Mutations in a minibinder designed against NADPH azoreductase

The target was NADPH azoreductase, with the sequence: MYALTMKNVVAIIGSATASSANHKLMEYLRSEARDIFQVMLYERLKTLPHFDPDLSLEQTPSEIVELRNLIQDADGVIISTPEYLFSIPSGLKNAIEWCVTTTVFSGKPLGIITASTSGIKGHEELQLIMRTLMATFTPETTLLIQGIKGKIDACGTIIDIQTRESLQRFIIALFSLIDARIH

The starting minibinder had the sequence: SPPTKADKKLQEELFESYVPYALELLDVFNGKKKIDEVPNFDQELLQRVKKNKAAKELLIAMKSFLFYVVANNIEITKEELKEALKEILKKKQ

This is the structural model for those sequences.
């Protein structure tokens, strides 16, 4: 396989269910981006231990070390998440808390997709969190998709034209961000 | 072991860039600025910092403090934030 020069992107899915709209979006995105960058879906948020600050620097659980290494080694990260109770889901918040004492997100090219019924508050919260962790993202690598259930059919096809166009622009913008990174 | 002269120089360069950035984020937290008005932090400086143990430790300490302020909805003035970050610099040097 000839991926030595192809960029690797980790897509962290904030919903834990395989049938979620955010999962379907990332499957679509992975397929659309197949000639641009490789996307690995990370779907194990619900299995992570609860954040414990005493273990953040020493004796860190292996699942957390694995997550940190995955982010560290990726050329870019996508976070694709619903909004739960006006905020990001607890599993996503937990994973991010485990990373505060590291630099895995510092300067990391990042795309944010919030796909939910509304998503406004969670989308704003996540941007503030990830800016505080010093991830690199732009308005073009952030995307709020409201009313997501009406935009994806049962087969996982994105039926809304404007959403498809937004995802295509997002992919190109994220690639440009990754490509501009000094390494 | 304590930072070398070169380590301290990089720590000071990091501090000088981080303080304005942290103040921008405080304005966003307090509703005075939108997040898309805050530019990304200097990516080349971050790469140099991540390769230097002393500067990396300083970055983690400053970032963790700001995260604590944000996560706990702590009211802090810009002057208080600057002073807190300066104390963190002193402790790491």
């Amino acid at each position: 396989m000839y991926a030595l020069t192809m960029k690797n992107v980790v897509a962290i899915i904030g919903s834990a269910t395989a049938s979620s709209a955010n999962h379907k979006l990332m499957e679509y995105l992975r397929s659309e981006a197949r000639d641009i960058f490789q996307v690995m879906l990370y779907e194990r948020l619900k299995t992570l231990p609860h954040f414990d600050p005493d273990l953040s620097l020493e004796q860190t659980p292996s699942e957390i070390v694995e997550l940190r290494n995955l982010i560290q080694d990726a050329d870019g990260v996508i976070i694709s998440t619903p909004e739960y109770l006006f905020s990001i889901p607890s599993g996503l918040k937990n994973a991010i808390e485990w990373c505060v004492t590291t630099t895995v997100f510092s300067g990391k090219p990042l795309g944010i997709i919030t796909a939910s019924t509304s998503g406004i508050k969670g989308h704003e919260e996540l941007q503030l969190i990830m800016r505080t962790l010093m991830a690199t993202f732009t308005p073009e690598t952030t995307l709020l998709i409201q009313g997501i259930k009406g935009k994806i059919d049962a087969c996982g096809t994105i039926i809304d034209i404007q959403t498809r166009e937004s995802l295509q622009r997002f992919i190109i913008a994220l690639f440009s961000l990754i490509d501009a990174r000094i390494h | 072991s304590p930072p070398t002269k070169a380590d301290k120089k990089l720590q000071e360069e990091l501090f000088e860039s981080y303080v304005p950035y942290a103040l921008e984020l405080l304005d966003v937290f307090n509703g005075k600025k939108k997040i898309d008005e805050v530019p990304n932090f200097d990516q080349e400086l971050l790469q140099r910092v991540k390769k230097n143990k002393a500067a990396k430790e300083l970055l983690i300490a400053m970032k963790s403090f700001l995260f604590y302020v944000v996560a706990n909805n702590i009211e802090i003035t810009k002057e208080e934030l600057k002073e807190a970050l300066k104390e963190i610099l002193k402790k790491k040097q």

All structures and outcomes described here were computational predictions, not measurements.

The first mutant changed arginine 48 to lysine and lysine 50 to leucine in the binder's second helix, and glutamate 87 to lysine in its fourth. Only Lys50 had steady contacts, hydrogen bonding to the backbone of target Thr103 and Ser106 near the like-charged Arg181. The calculation showed no clear preference, and the parent sequence was kept. Leu50 only rested against target Thr103, so relief from repulsion may have offset the lost bonds.

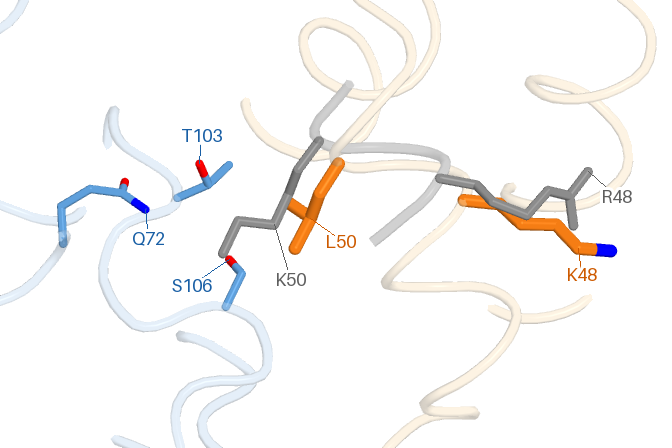
Lysine 50 to leucine and arginine 48 to lysine, with old side chains in gray, new ones in orange, and target Gln72, Thr103 and Ser106 in blue. The close-ups each come from a single predicted structure, whose polar contacts are dashed; only those that persist from model to model count as bonds in the text.

Leucine 59 to methionine altered a third-helix residue that lay against target Met134. The mutant was expected to be a stronger binder and became the parent sequence. Met59 kept that contact and also reached target Thr103, suggesting that a longer, flexible, nonpolar chain bridged the two target loops better.

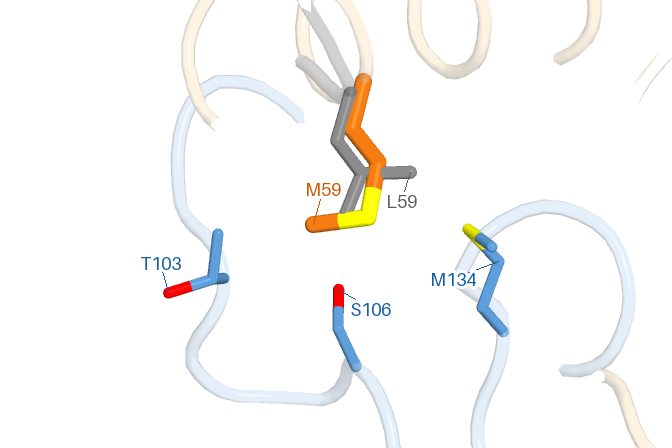
Leucine 59 to methionine, with target Thr103, Ser106 and Met134.

Next to it, isoleucine 60 to serine shortened a side chain that covered target Thr101, Thr102 and Thr103. This was neither favored nor disfavored and was not retained. Ser60 hydrogen bonded to the backbone of target Thr101, perhaps compensating for the lost packing on this polar loop.

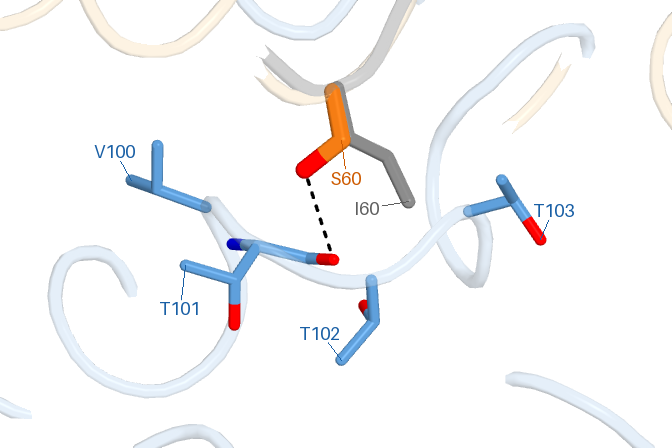
Isoleucine 60 to serine, beside target Val100 through Thr103.

Glutamine 43 to histidine and lysine 50 to glutamate, in the second helix, accompanied tyrosine 68 to tryptophan in the third. Gln43 had hydrogen bonded to target Thr136, Lys50 had engaged target Thr103 and Ser106, and Tyr68 had grazed target Phe51. The calculation disfavored the combination. His43 bonded instead to the backbone of target Arg181, Glu50 bonded to target Gln72 and Thr103, and Trp68 found no lasting partner. These bonds may not have repaid the original ones, or the packing lost elsewhere on target Leu128.

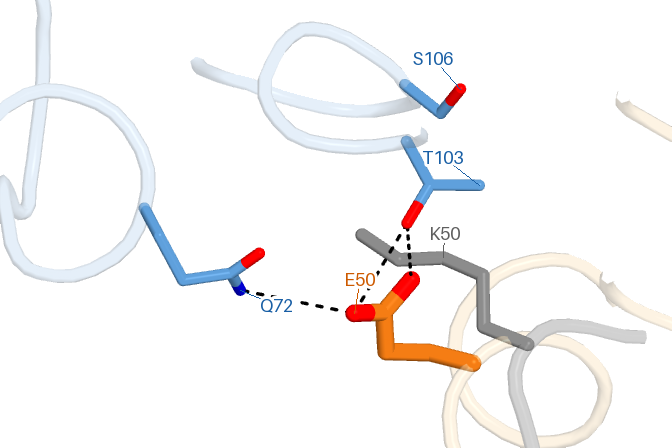
Lysine 50 to glutamate, with target Gln72, Thr103 and Ser106.

Leucine 46 to phenylalanine was paired with phenylalanine 67 to leucine. From the second helix, Leu46 had touched target Met134, while Phe67 in the third had nestled among target Ile96, Glu97, Val100 and Ile129. The result was expected to be a much weaker binder. Phe46 lay against target Ser106 and Gly107, and Leu67 reached only target Val100 and Thr132. Either mutation could have cost hydrophobic burial.

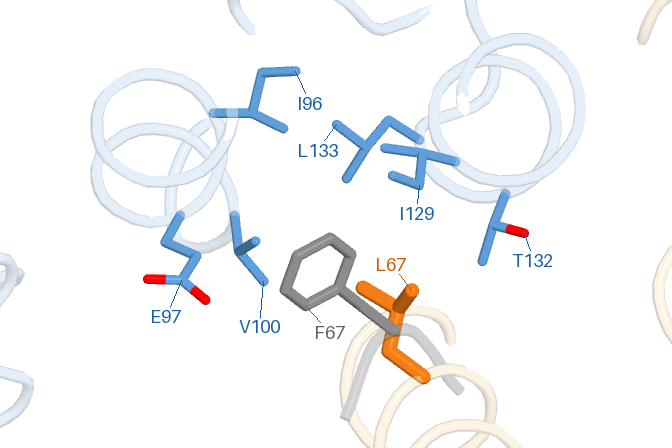
Phenylalanine 67 to leucine, among target Ile96, Glu97, Val100, Ile129 and Thr132.

Leucine 14 to phenylalanine in the first helix and lysine 51 to alanine in the second replaced residues with no consistent target contact. Favored by the calculation, both entered the parent sequence. Phe14 now reached target Met134, whereas Ala51 stayed out of contact. Aromatic rings pack well against methionine, which offered a plausible reason, although neither mutation was tested alone.

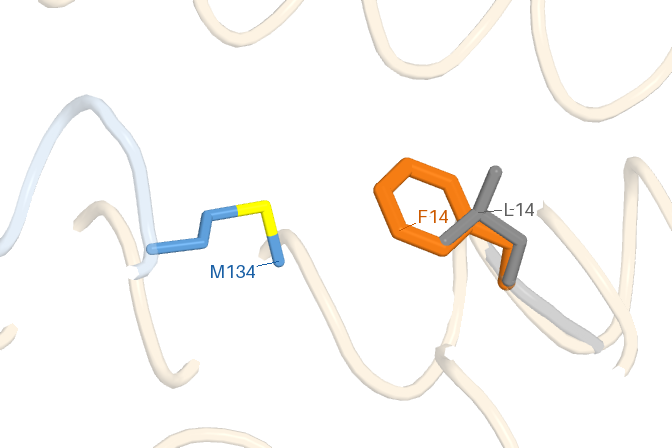
Leucine 14 to phenylalanine, beside target Met134.

In the loop after the binder's first helix, isoleucine 35 to leucine reshaped a residue touching target Gln127, Leu128 and Arg131. The mutant was expected to be a weaker binder. Leu35 lost target Leu128, as did binder Leu25 and Val28, suggesting that moving a single branch had loosened the surrounding hydrophobic cluster.

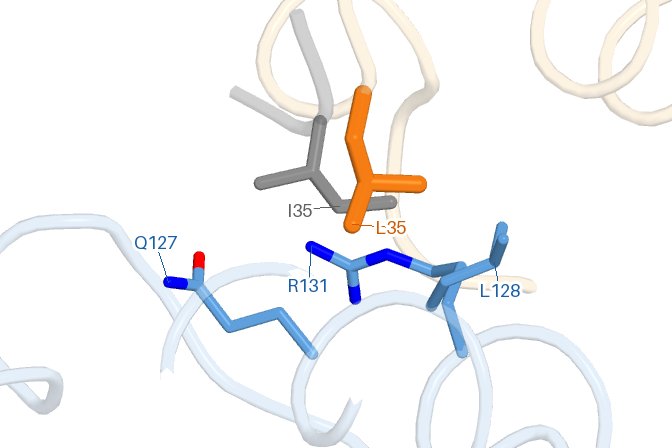
Isoleucine 35 to leucine, with target Gln127, Leu128 and Arg131.

Another mutant changed leucine 25 to tyrosine and phenylalanine 29 to tyrosine in the first helix. Both had contacted target Leu128, and Leu25 had also met target Arg131 and Thr132. The calculation strongly disfavored the pair. Tyr25 kept target Leu128 and hydrogen bonded to Thr132 but left Arg131, while Tyr29 disengaged. Added bulk and polarity probably fitted this closely packed patch poorly.

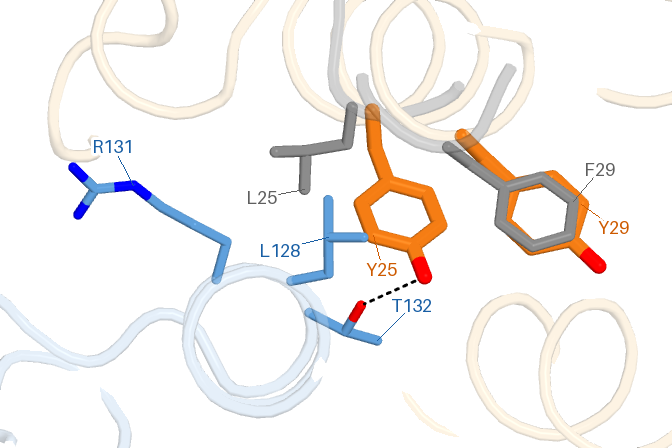
Leucine 25 and phenylalanine 29 to tyrosine, with target Leu128, Arg131 and Thr132.

Methionine 59 to arginine revisited the binder residue spanning target Thr103 and Met134. This mutant was expected to be a far weaker binder. Arg59 touched the same partners, so the likely cost was a charge placed against nonpolar surface. Binder Leu46 and Lys50 also lost contacts with target Ser106.

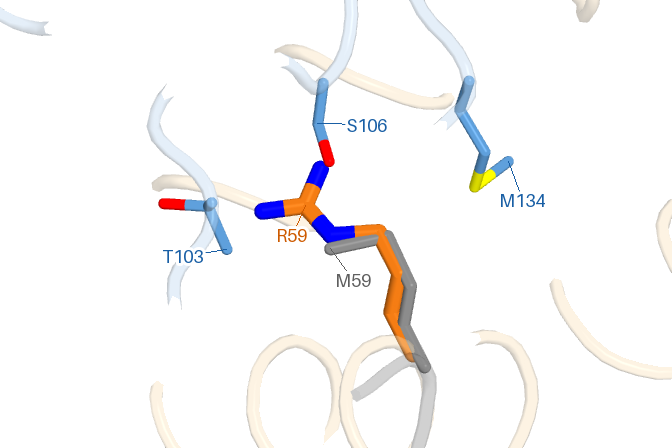
Methionine 59 to arginine, with target Thr103, Ser106 and Met134.

Serine 17 to asparagine, in the first helix, was combined with lysine 50 to leucine. Ser17 had no stable target partner, while Lys50 had bonded to the backbone of target Ser106 near Arg181. The mutant was disfavored by the calculation. Asn17 remained unengaged, and Leu50 leaned on target Thr103 and Ser106. The lost bond may have mattered, but Leu50 had been tolerated in the first mutant, so the contacts left the cause uncertain.

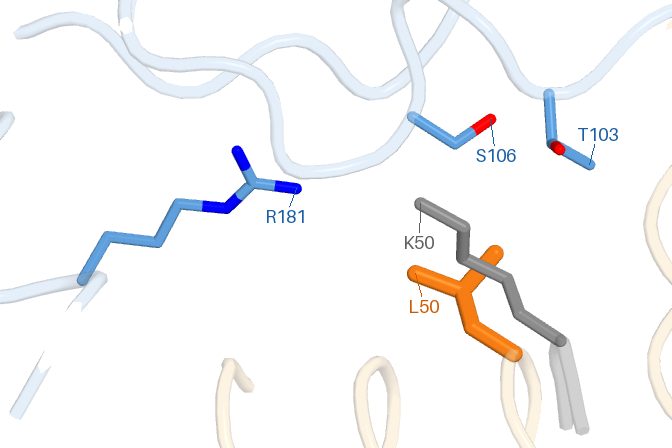
Lysine 50 to leucine, with target Thr103, Ser106 and Arg181.

Phenylalanine 29 to lysine, alanine 54 to proline and lysine 92 to tyrosine fell in the first, third and fourth helices. Of the old residues, only Phe29 had consistently touched the target, at Leu128. The mutant was expected to be a stronger binder, and all three mutations joined the parent sequence. Lys29 only brushed target Leu128 and the other two stayed clear, although binder Tyr21 gained packing against target Arg131. The contacts did not readily explain the gain.

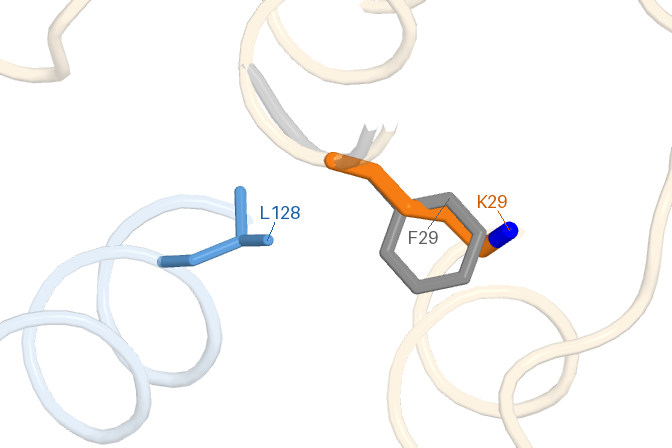
Phenylalanine 29 to lysine, beside target Leu128.

Alanine 71 to methionine enlarged a third-helix residue whose backbone hydrogen bonded to target Lys93. Predicted binding was essentially unchanged, and the parent sequence stood. Met71 lay against target Lys93 and Ile129, but the backbone bond disappeared and binder Phe67 lost its own contact with Ile129, apparently an even trade.

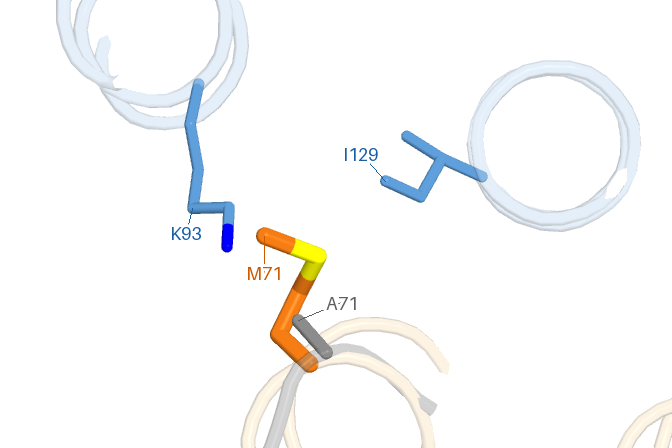
Alanine 71 to methionine, with target Lys93 and Ile129.

Asparagine 40 to serine, in the binder's loop, came with lysine 63 to leucine and phenylalanine 67 to asparagine in the third helix. Asn40 had engaged target Arg131, Thr136 and Phe137. Lys63 had bonded to the backbone of target Val100 and Thr102 while lying along Leu133 and Met134, and Phe67 had covered the patch around target Ile96 and Ile129. The calculation heavily disfavored this mutant. Ser40 preserved the loop's contacts, but Leu63 kept only target Met134 and Asn67 only target Val100. The third-helix losses were the likelier cause, though their shares could not be separated.

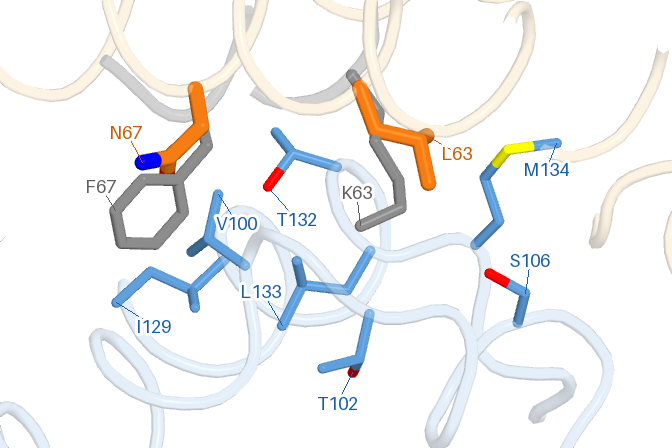
Lysine 63 to leucine and phenylalanine 67 to asparagine, with target Val100, Thr102, Ile129, Leu133 and Met134.

Leucine 46 to histidine and leucine 66 to threonine replaced a second-helix contact with target Ser106 and Met134 and a third-helix contact with target Thr132. A much weaker binder was expected. His46 kept the same neighbors, whereas Thr66 scarcely reached target Thr132, and binder Phe67 withdrew from target Ile96 and Glu97. Polar groups were probably poor substitutes for leucine at one or both sites.

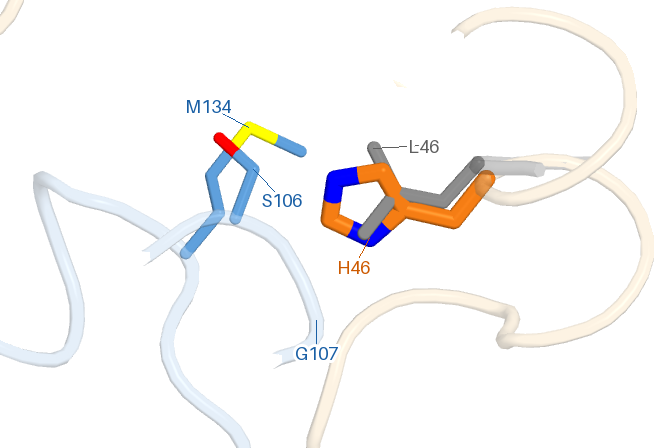
Leucine 46 to histidine, with target Ser106, Gly107 and Met134.

Tyrosine 21 to glutamine removed a first-helix side chain that rested on target Arg131 and hydrogen bonded to its backbone. The calculation disfavored the mutation. Gln21 made only glancing contact there, and binder Leu25 and Ile35 lost target Leu128. The long, rigid tyrosine seemed both to anchor the helix and to support nearby packing.

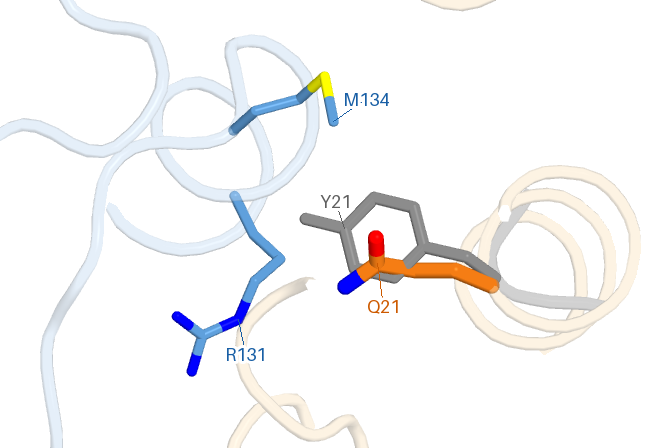
Tyrosine 21 to glutamine, with target Arg131 and Met134.

Leucine 46 to threonine was tested with phenylalanine 67 to isoleucine. Leu46 had contacted target Ser106 and Met134, and Phe67 target Ile96, Glu97, Val100 and Ile129. The mutant was expected to be a weaker binder. Thr46 retained only target Ser106, and Ile67 settled on target Val100, Thr132 and Leu133. Like leucine and asparagine before it, isoleucine apparently lacked the ring's reach, although the change at position 46 may also have contributed.

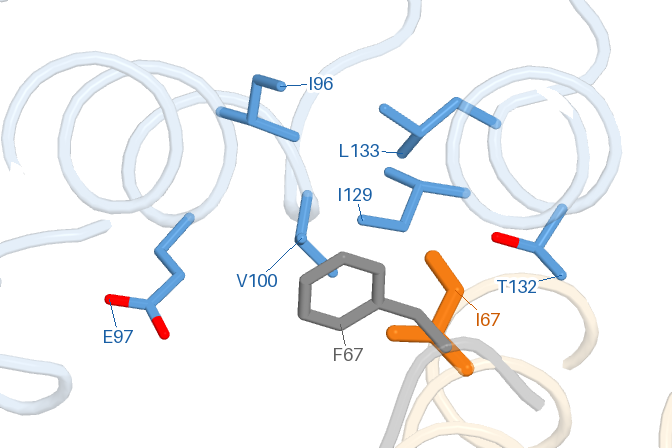
Phenylalanine 67 to isoleucine, among target Ile96, Glu97, Val100, Ile129, Thr132 and Leu133.

Tyrosine 21 to leucine and isoleucine 35 to methionine altered two partners of target Arg131, the latter also touching target Gln127 and Leu128. The pair was disfavored by the calculation. Met35 kept these contacts and added target Phe137, but Leu21 no longer held the target. As with glutamine at that position, losing the tyrosine's ring and hydrogen bond was the probable cost.

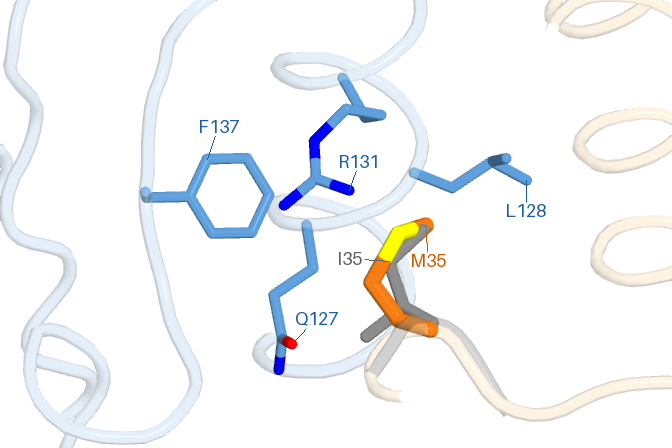
Isoleucine 35 to methionine, with target Gln127, Leu128, Arg131 and Phe137.

Asparagine 40 to alanine trimmed a loop residue that touched target Thr136 and hydrogen bonded to target Arg131 and the Phe137 backbone. The mutant was expected to be a weaker binder. Ala40 kept only the Thr136 contact, suggesting that the hydrogen bonds, which a methyl group cannot make, helped secure the loop.

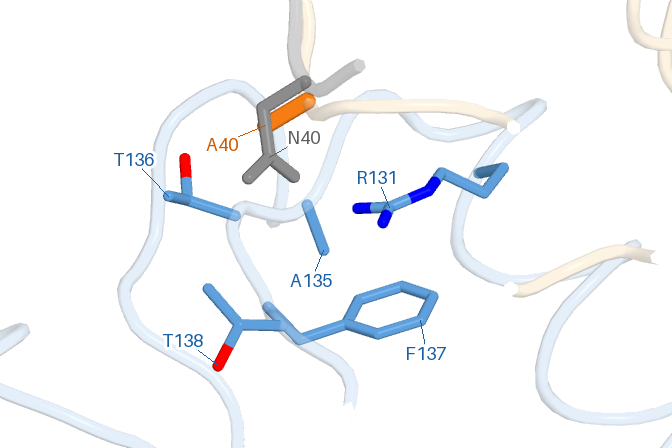
Asparagine 40 to alanine, with target Arg131, Thr136 and Phe137.

The best design overall carried leucine 14 to phenylalanine, phenylalanine 29 to lysine, lysine 51 to alanine, alanine 54 to proline, leucine 59 to methionine and lysine 92 to tyrosine. It was expected to be a much stronger binder than the starting design, and its interface was modelled with confidence.

Its sequence was: SPPTKADKKLQEEFFESYVPYALELLDVKNGKKKIDEVPNFDQELLQRVKANKPAKELMIAMKSFLFYVVANNIEITKEELKEALKEILKKYQ

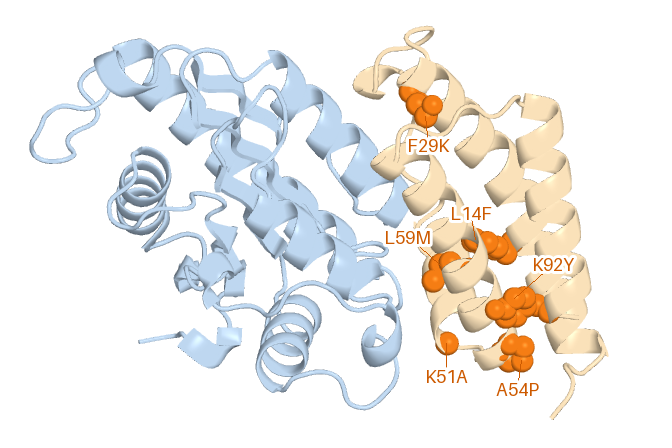
The final complex, with the target in pale blue, the binder in pale orange and side chains differing from the start as orange spheres.

Taken together, the predictions favored a binder that covered the target's exposed hydrophobic residues with closely fitting nonpolar side chains. Target Met134 was surrounded by binder Phe14, Tyr18, Phe41, Leu46 and Met59, with methionine preferred over leucine and especially arginine at position 59. Target Leu128 was covered by binder Leu25, Val28, Ile35 and Val70, and the patch at target Ile96, Val100 and Ile129 by the ring of binder Phe67. Every mutant lacking that ring was disfavored, though each carried other mutations too.

The predictions also favored keeping the binder's polar anchors: Tyr21 on target Arg131, a small hydrogen-bonding residue such as Asn40 between target Arg131 and Phe137, and probably Lys63 reaching the backbone of target Val100 and Thr102. Binder positions 60 and 71 tolerated the substitutions tried. The changes to avoid were a positive charge at 59, leucine at 35, removal of the anchors and, judging from combined mutations, added bulk at 25 or polar replacements at 46 and 66.